Scientist: Which surface of the target, an antitoxin VbhA domain-containing protein, does this nanobody cover?

The target: MAYEPCRYAQRWPELFESLDDDQKQRVSDALANNRLEGWEPQRDDVADLADREAGRIDTAEYIRRTMSKVTGGDPV

The starting binder: EVQLVESGGGLVQAGGSLRLSCAASGSISGINIHGWYRQAPGKQRVVVASILNDGEAVYSNSVKGRFTISRDNAKNTVYLQMNSLKPEDTAVYYCWLLFFGTSQYWGQGTQVTVSS

In silico complex, binder last:
């Protein structure tokens, strides 16, 4: 199936630039499935997903960055 | 809305094992991080183990080699197998779900007490 850009890829195309089509599709699918009442991903949330998908950060670093946003910057 | 329910805590002698479970009710999909935190009396809540939706896990140094986190996505349940328990593992253990950035949920906590 051909890759179809999600609304976040349309809004921040630079974050997806380094990804191949399979990687773009995986990030887009994750974003499409991530819906909670009252929550919308911000640019840095999308950037962290793209960074992990590209291999620029590993899973431990992705988790650390995500938890830092919730804990107010404290390492966990 | 997601609710988290922990089970499996209790009293165990040092060297023993316990298995904690955390069942999530409600809809969970996409990128999420499940985990276990613990809070000893008078201390801050600290991370024990985390697991991403694809099954990759990260452990604090104090539990590496002794604890194993796992998840069953079909049941929306995460587990913490705790082996070689020590008195310093005594704490309230909290199940935790972080859903994509700032959305987080906490369970009520389950007491684990390790006697010498």
């Amino acid at each position: 199936m051909a890759y179809e850009p999600c609304r976040y890829a349309q809004r921040w195309p630079e974050l997806f630039e380094s990804l191949d089509d399979d990687q773009k599709q995986r990030v887009s699918d994750a974003l499409a499935n991530n819906r909670l009442e009252g929550w919308e991903p911000q640019r840095d949330d999308v950037a962290d997903l793209a960074d992990r998908e590209a291999g620029r950060i590993d899973t431990a670093e992705y988790i650390r960055r995500t938890m830092s946003k919730v804990t107010g910057g404290d390492p966990v | 809305e997601v609710q988290l329910v922990e089970s499996g805590g209790g009293l165990v002698q040092a060297g023993g094992s316990l298995r904690l479970s955390c069942a999530a009710s409600g809809s969970i999909s996409g990128i999420n991080i499940h985990g276990w935190y613990r809070q000893a009396p008078g201390k801050q809540r600290v991370v024990v183990a985390s697991i991403l939706n694809d099954g990759e896990a990260v452990y604090s140094n104090s539990v590496k080699g002794r604890f194993t986190i796992s998840r069953d996505n079909a049941k929306n349940t995460v587990y913490l197998q705790m082996n070689s328990l020590k008195p310093e593992d005594t704490a309230v253990y909290y199940c935790w779900l972080l859903f994509f950035g700032t959305s987080q949920y906490w369970g009520q906590g389950t007491q684990v007490t390790v006697s010498s």

Colleague: The site is a mostly helical face mixing hydrophobic and charged side chains, though the starting binder has no reliable placement there. All structures and binding effects here are predictions, not experimental findings. Numbering runs sequentially along each chain, without an antibody scheme.

Scientist: Would you expect Thr102 to Ile and Gln104 to Leu, in the binder's CDR3 loop, to loosen its hold?

Colleague: No, the predicted hold is about the same, so neither is kept. Ile102 meets target Leu36 and Trp39, and Leu104 meets target Met67 and Val70, but these hydrophobic matches bring no clear gain.

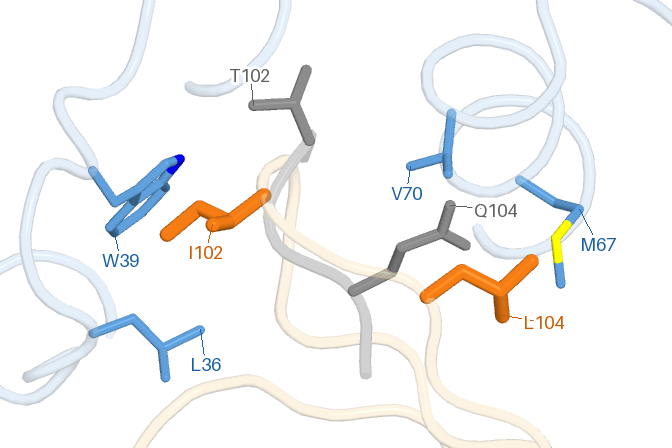
Thr102 to Ile and Gln104 to Leu, old side chains gray and new orange, with target Leu36, Trp39, Met67 and Val70 in blue. Dashes in these pictures mark polar contacts in a single prediction; the description keeps to bonds found in a majority of the models.

Scientist: Would a candidate with Gly30 to Ser in CDR1 and Gly101 to Lys in CDR3 bind better or worse?

Colleague: Neither; predicted binding is similar, and its placement remains uncertain. The start stays the running best.

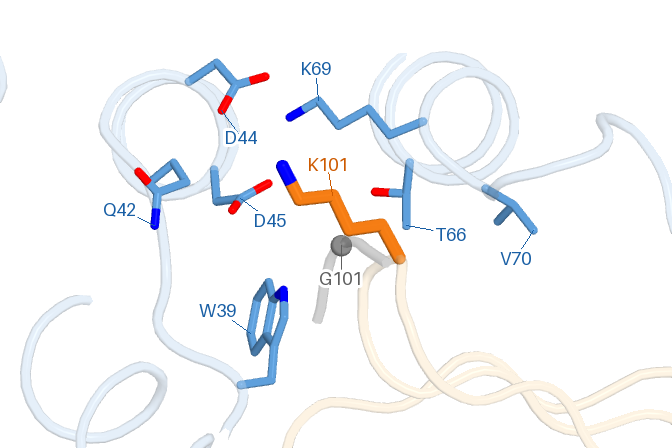
Gly101 to Lys, with target Trp39, Asp45 and Lys69.

Scientist: Would Ser29 to Thr in CDR1 compromise the hold?

Colleague: Unlikely; the modelled hold stays about level. The extra methyl group leaves the pose unresolved and is not kept.

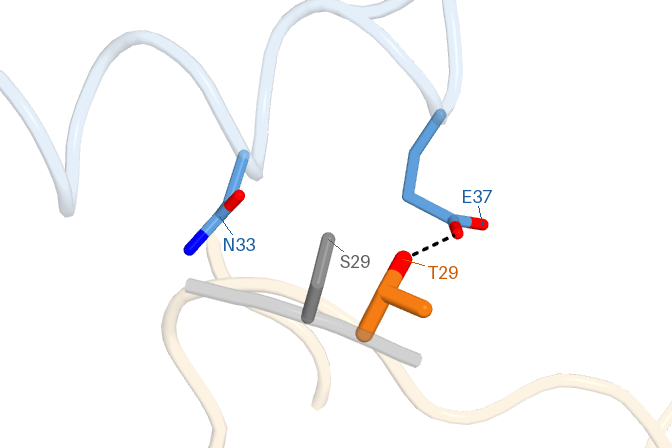
Ser29 to Thr, with target Asn33 and Glu37.

Scientist: What would you expect from Gly30 to Arg, with Phe100 to Met and Thr102 to Gly in CDR3?

Colleague: Expect stronger binding, probably; this becomes the running best. Arg30 forms a salt bridge with target Glu37, Met100 lies against target Asn34, Trp39 and Leu49, and Gly102 makes little contact. Charge pairing and a flexible hydrophobic chain may settle the pose, but no change can be credited alone.

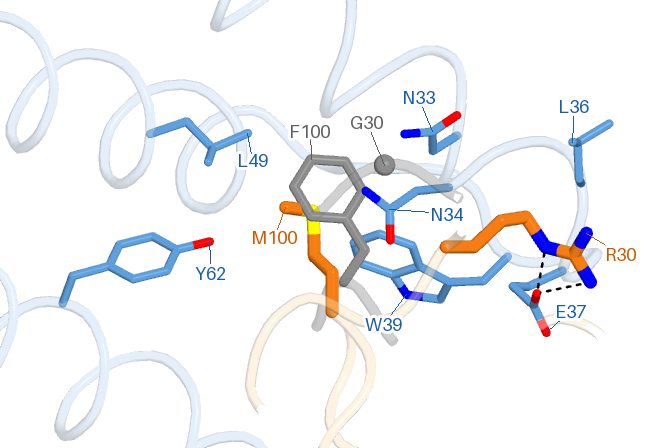
Gly30 to Arg and Phe100 to Met, with target Glu37, Trp39 and Leu49.

Scientist: Should Asp54 to Tyr in CDR2 with Gln104 to Trp be avoided? Asp54 pairs with target Arg52, and Gln104 rests on target Val70.

Colleague: Yes, predicted binding drops sharply, and the placement becomes uncertain. Tyrosine cannot replace the negative charge and tryptophan may be too bulky; either could be responsible.

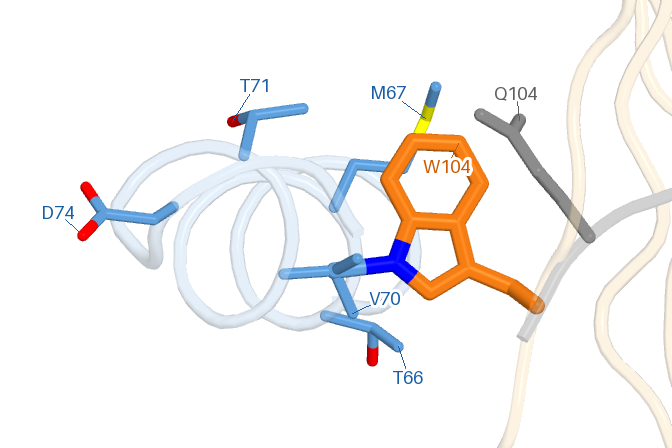
Gln104 to Trp, with target Met67, Val70 and Thr71.

Scientist: Would Trp96 to Ile, Leu98 to Ile and Gln104 to Trp loosen the hold? Together these CDR3 residues cover target Thr66, Met67 and Val70.

Colleague: Yes, it is predicted to loosen, with no dependable pose. Reshaping these side chains together may spoil their fit against that helix.

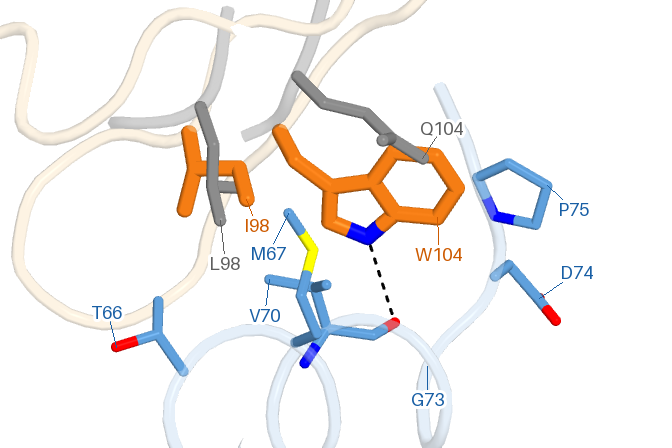
Leu98 to Ile and Gln104 to Trp, with target Thr66, Met67 and Val70.

Scientist: Would Glu56 to Asp in CDR2 with Gly101 to Asn bind better or worse? Glu56 pairs with target Arg52 and hydrogen-bonds to target Thr59; Gly101 grazes target Trp39 and Lys69.

Colleague: Better, by prediction, and both carry forward. Asp56 keeps those contacts with a shorter chain, Asn101 meets target Leu36 and Trp39, and binder Phe99 now reaches that leucine too. Added packing or a less mobile acid could explain it.

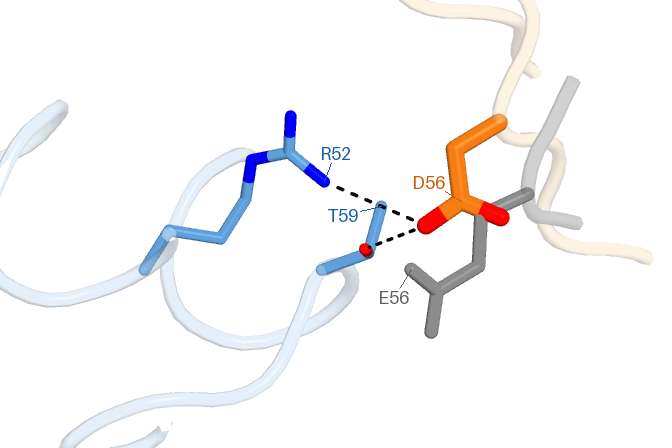
Glu56 to Asp, with target Arg52 and Thr59.

Scientist: Would Phe99 to Ser, replacing that CDR3 ring on target Leu36, compromise the hold?

Colleague: Yes, the predicted hold weakens. Ser99 finds no lasting partner, and binder Asn32 loses its hydrogen bond to target Tyr62. New CDR1 contacts apparently fail to offset these losses.

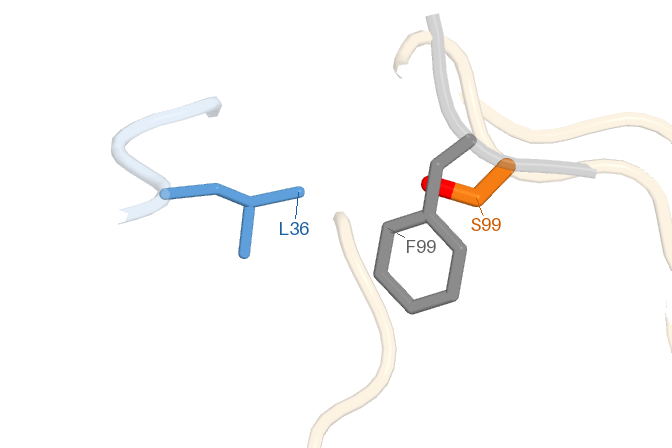
Phe99 to Ser, with target Leu36.

Scientist: What would you expect from reverting Arg30 to Gly, Met100 to Phe and Asn101 to Gly? Arg30 now hydrogen-bonds to target Arg35's backbone; the others cover target Asn34, Leu36, Trp39 and Leu49.

Colleague: Expect weaker binding, likely. Phe100 still reaches target Trp39 and Leu49, but both glycines only brush the surface, so their missing side chains may be the cost.

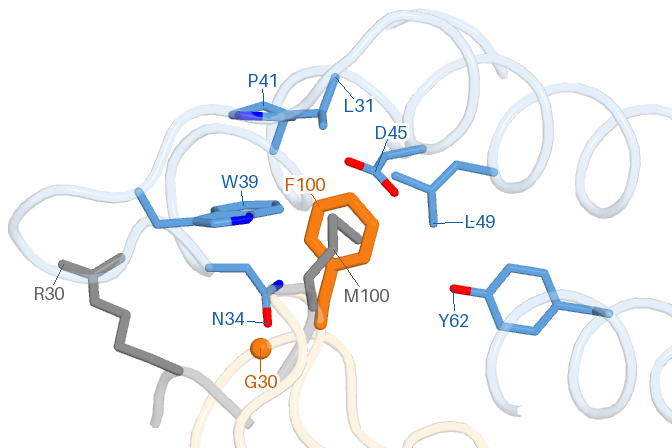
Arg30 to Gly and Met100 to Phe, with target Asn34, Trp39 and Leu49.

Scientist: Should Arg30 to Gly and Met100 to Phe be avoided when joined instead by Asp56 to Glu, at target Arg52 and Thr59?

Colleague: Yes, computed binding drops. Gly30 makes scant contact, Phe100 keeps methionine's partners, and Glu56 retains only packing against target Thr59. Glutamate formed the salt bridge earlier, so its length alone is an unlikely explanation.

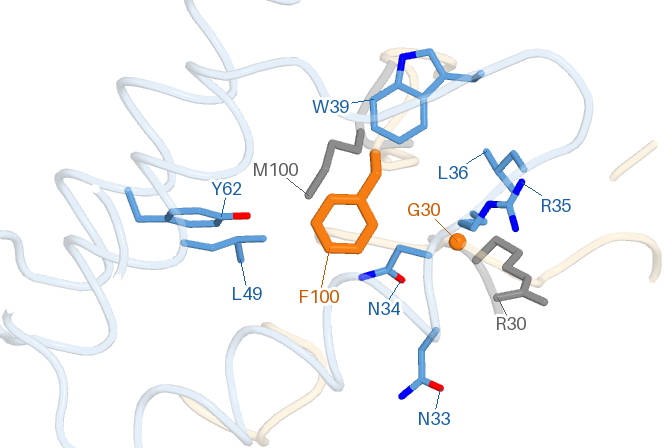
Arg30 to Gly and Met100 to Phe, with target Asn33, Arg35 and Trp39.

Scientist: Would Ser29 to Ala and Leu52 to Asn loosen the hold? Ser29 skims target Asn33, while Leu52 in CDR2 sits among target Arg52, Thr59, Tyr62 and Ile63.

Colleague: Yes, greatly in the predictions, leaving no clear pose. Polar asparagine probably suits that partly hydrophobic patch poorly, though its effect is not isolated.

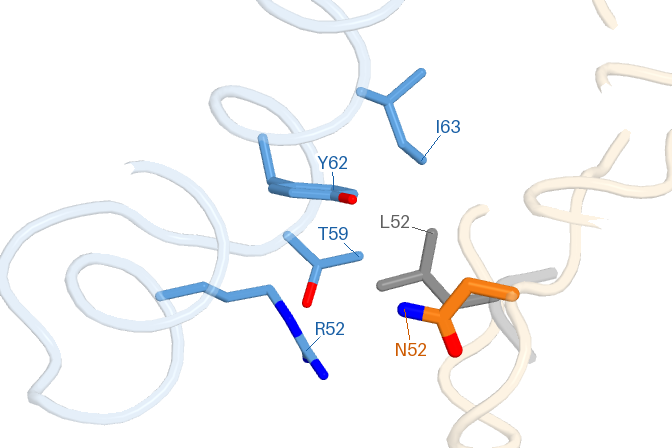
Leu52 to Asn, laid onto the earlier pose, with target Arg52, Thr59, Tyr62 and Ile63.

Scientist: Would Asn101 to Met, beside target Leu36 and Trp39, bind better or worse than the running best?

Colleague: Worse, as modelled. Met101 keeps target Trp39 but trades target Leu36 for Asp45. A longer nonpolar chain beside a charged group may be a poor match.

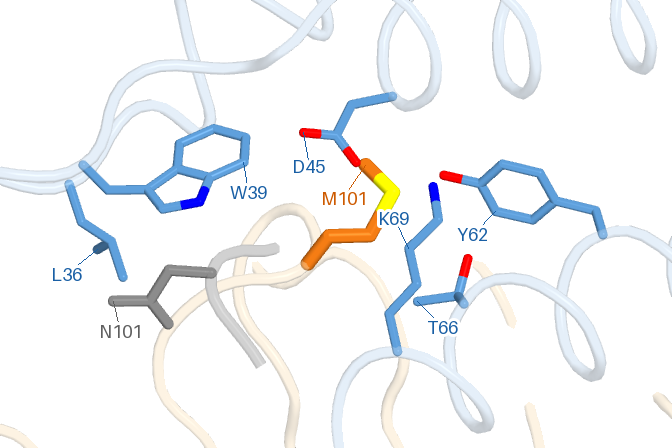
Asn101 to Met, with target Leu36, Trp39 and Asp45.

Scientist: Would Asp54 to Asn and Leu98 to Tyr compromise the hold? They contact target Arg52 and Val70, respectively.

Colleague: Yes, a severe loss is predicted, with no trustworthy placement. Asparagine keeps aspartate's size but lacks its charge, which points to the salt bridge, although tyrosine could also crowd the helix.

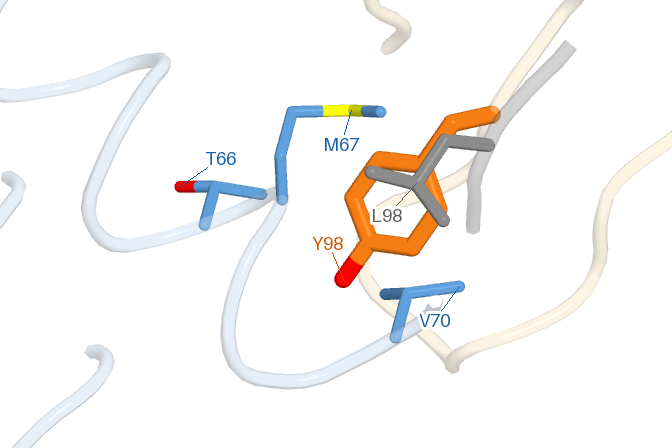
Leu98 to Tyr, with target Thr66, Met67 and Val70.

Scientist: What would you expect from Phe99 to Tyr, Asn101 to Gln and Gly102 to Ala? The first two share target Leu36, and Gly102 grazes target Val70.

Colleague: Expect weaker binding. The binder shifts: both leave Leu36, Ala102 adds little, and Met100 loses target Leu49. A hydrogen bond from Gln101 to target Tyr62 seems too little compensation.

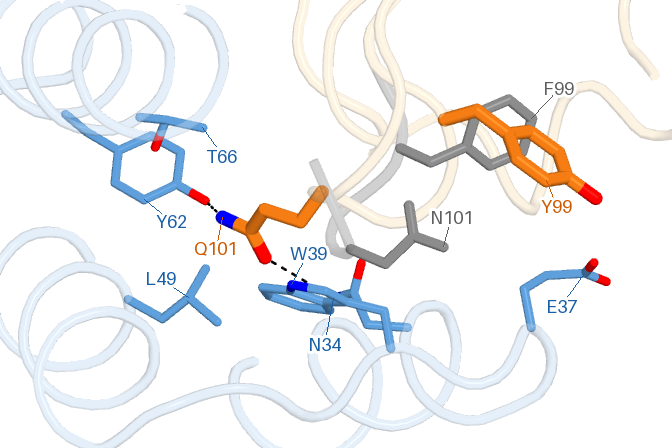
Phe99 to Tyr and Asn101 to Gln, the old binder laid onto the new pose, with target Glu37, Trp39 and Tyr62.

Scientist: Should Asn32 to Met in CDR1 be avoided? Asn32 hydrogen-bonds to target Tyr62 and makes a backbone hydrogen bond with target Asn34.

Colleague: No, it boosts predicted binding greatly and becomes the running best. Met32 nestles against target Trp39 and Tyr62, probably because methionine suits aromatic faces. The binder shifts, bringing Ser29 and Arg30 onto target Glu37, while Phe99 leaves target Leu36, and Leu52 and Val58 leave target Ile63.

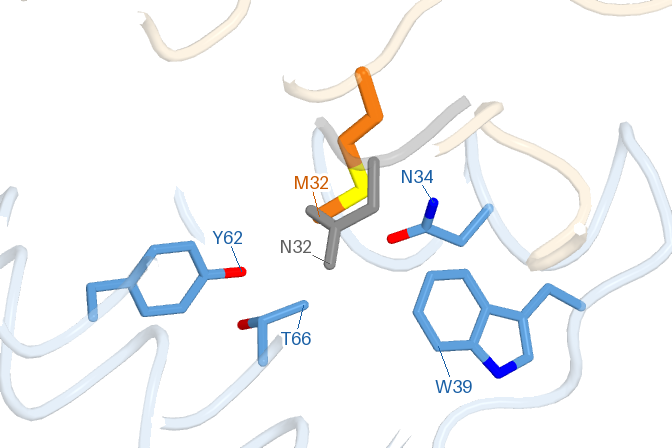
Asn32 to Met, with target Asn34, Trp39 and Tyr62.

Scientist: Would Leu52 to Ile, Asp54 to Leu and Asp56 to Tyr loosen the hold? All touch target Arg52, the acids through salt bridges.

Colleague: Yes, the computed hold is far looser. Each new side chain finds packing, and Tyr56 hydrogen-bonds to target Glu53. But both salt bridges vanish, and the binder moves, pulling CDR1 off target Glu37. Packing apparently cannot replace those charge pairs.

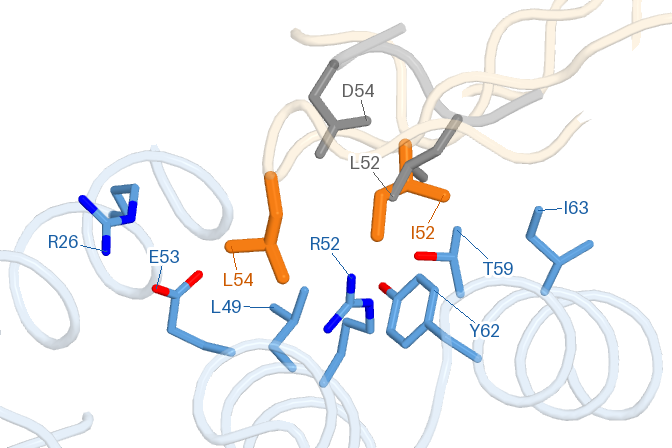
Leu52 to Ile and Asp54 to Leu, with target Leu49, Arg52 and Tyr62.

Scientist: Which design comes out best overall?

Colleague: The one combining Gly30 to Arg, Asn32 to Met, Glu56 to Asp, Phe100 to Met, Gly101 to Asn and Thr102 to Gly. It is predicted to bind far better than the start, with a confidently modelled interface.

Its sequence: EVQLVESGGGLVQAGGSLRLSCAASGSISRIMIHGWYRQAPGKQRVVVASILNDGDAVYSNSVKGRFTISRDNAKNTVYLQMNSLKPEDTAVYYCWLLFMNGSQYWGQGTQVTVSS

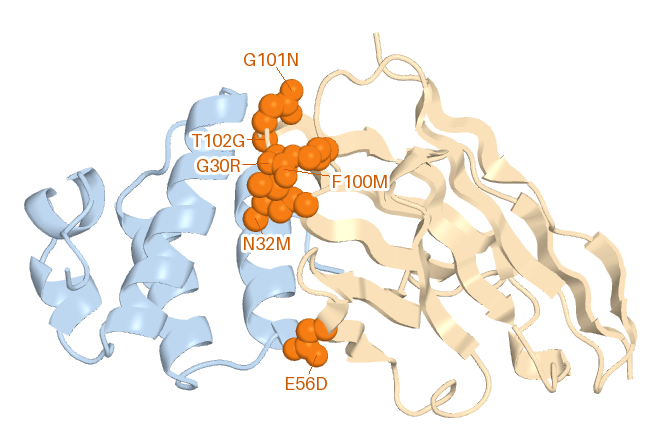
The final complex, target pale blue and binder pale orange, with side chains differing from the start as orange spheres.

Scientist: So what does this target want from a binder?

Colleague: The predictions favor hydrophobic packing flanked by charge pairs. Binder Met32, the only gain traced to a single change, covers target Trp39 and Tyr62. Acids at binder positions 54 and 56 pair with target Arg52, beside the binder's nonpolar Leu52. Binder Arg30 pairs with target Glu37, which flexible Met100 and compact Asn101 also touch. Binder Trp96, Leu98, Gln104 and framework Tyr37 and Trp106 cover the patch around target Met67 and Val70.

They disfavor serine at binder position 99 and methionine at 101. On evidence from combined changes only, they also disfavor removing the CDR2 acids, making position 52 polar, or placing large aromatics at 98 or 104.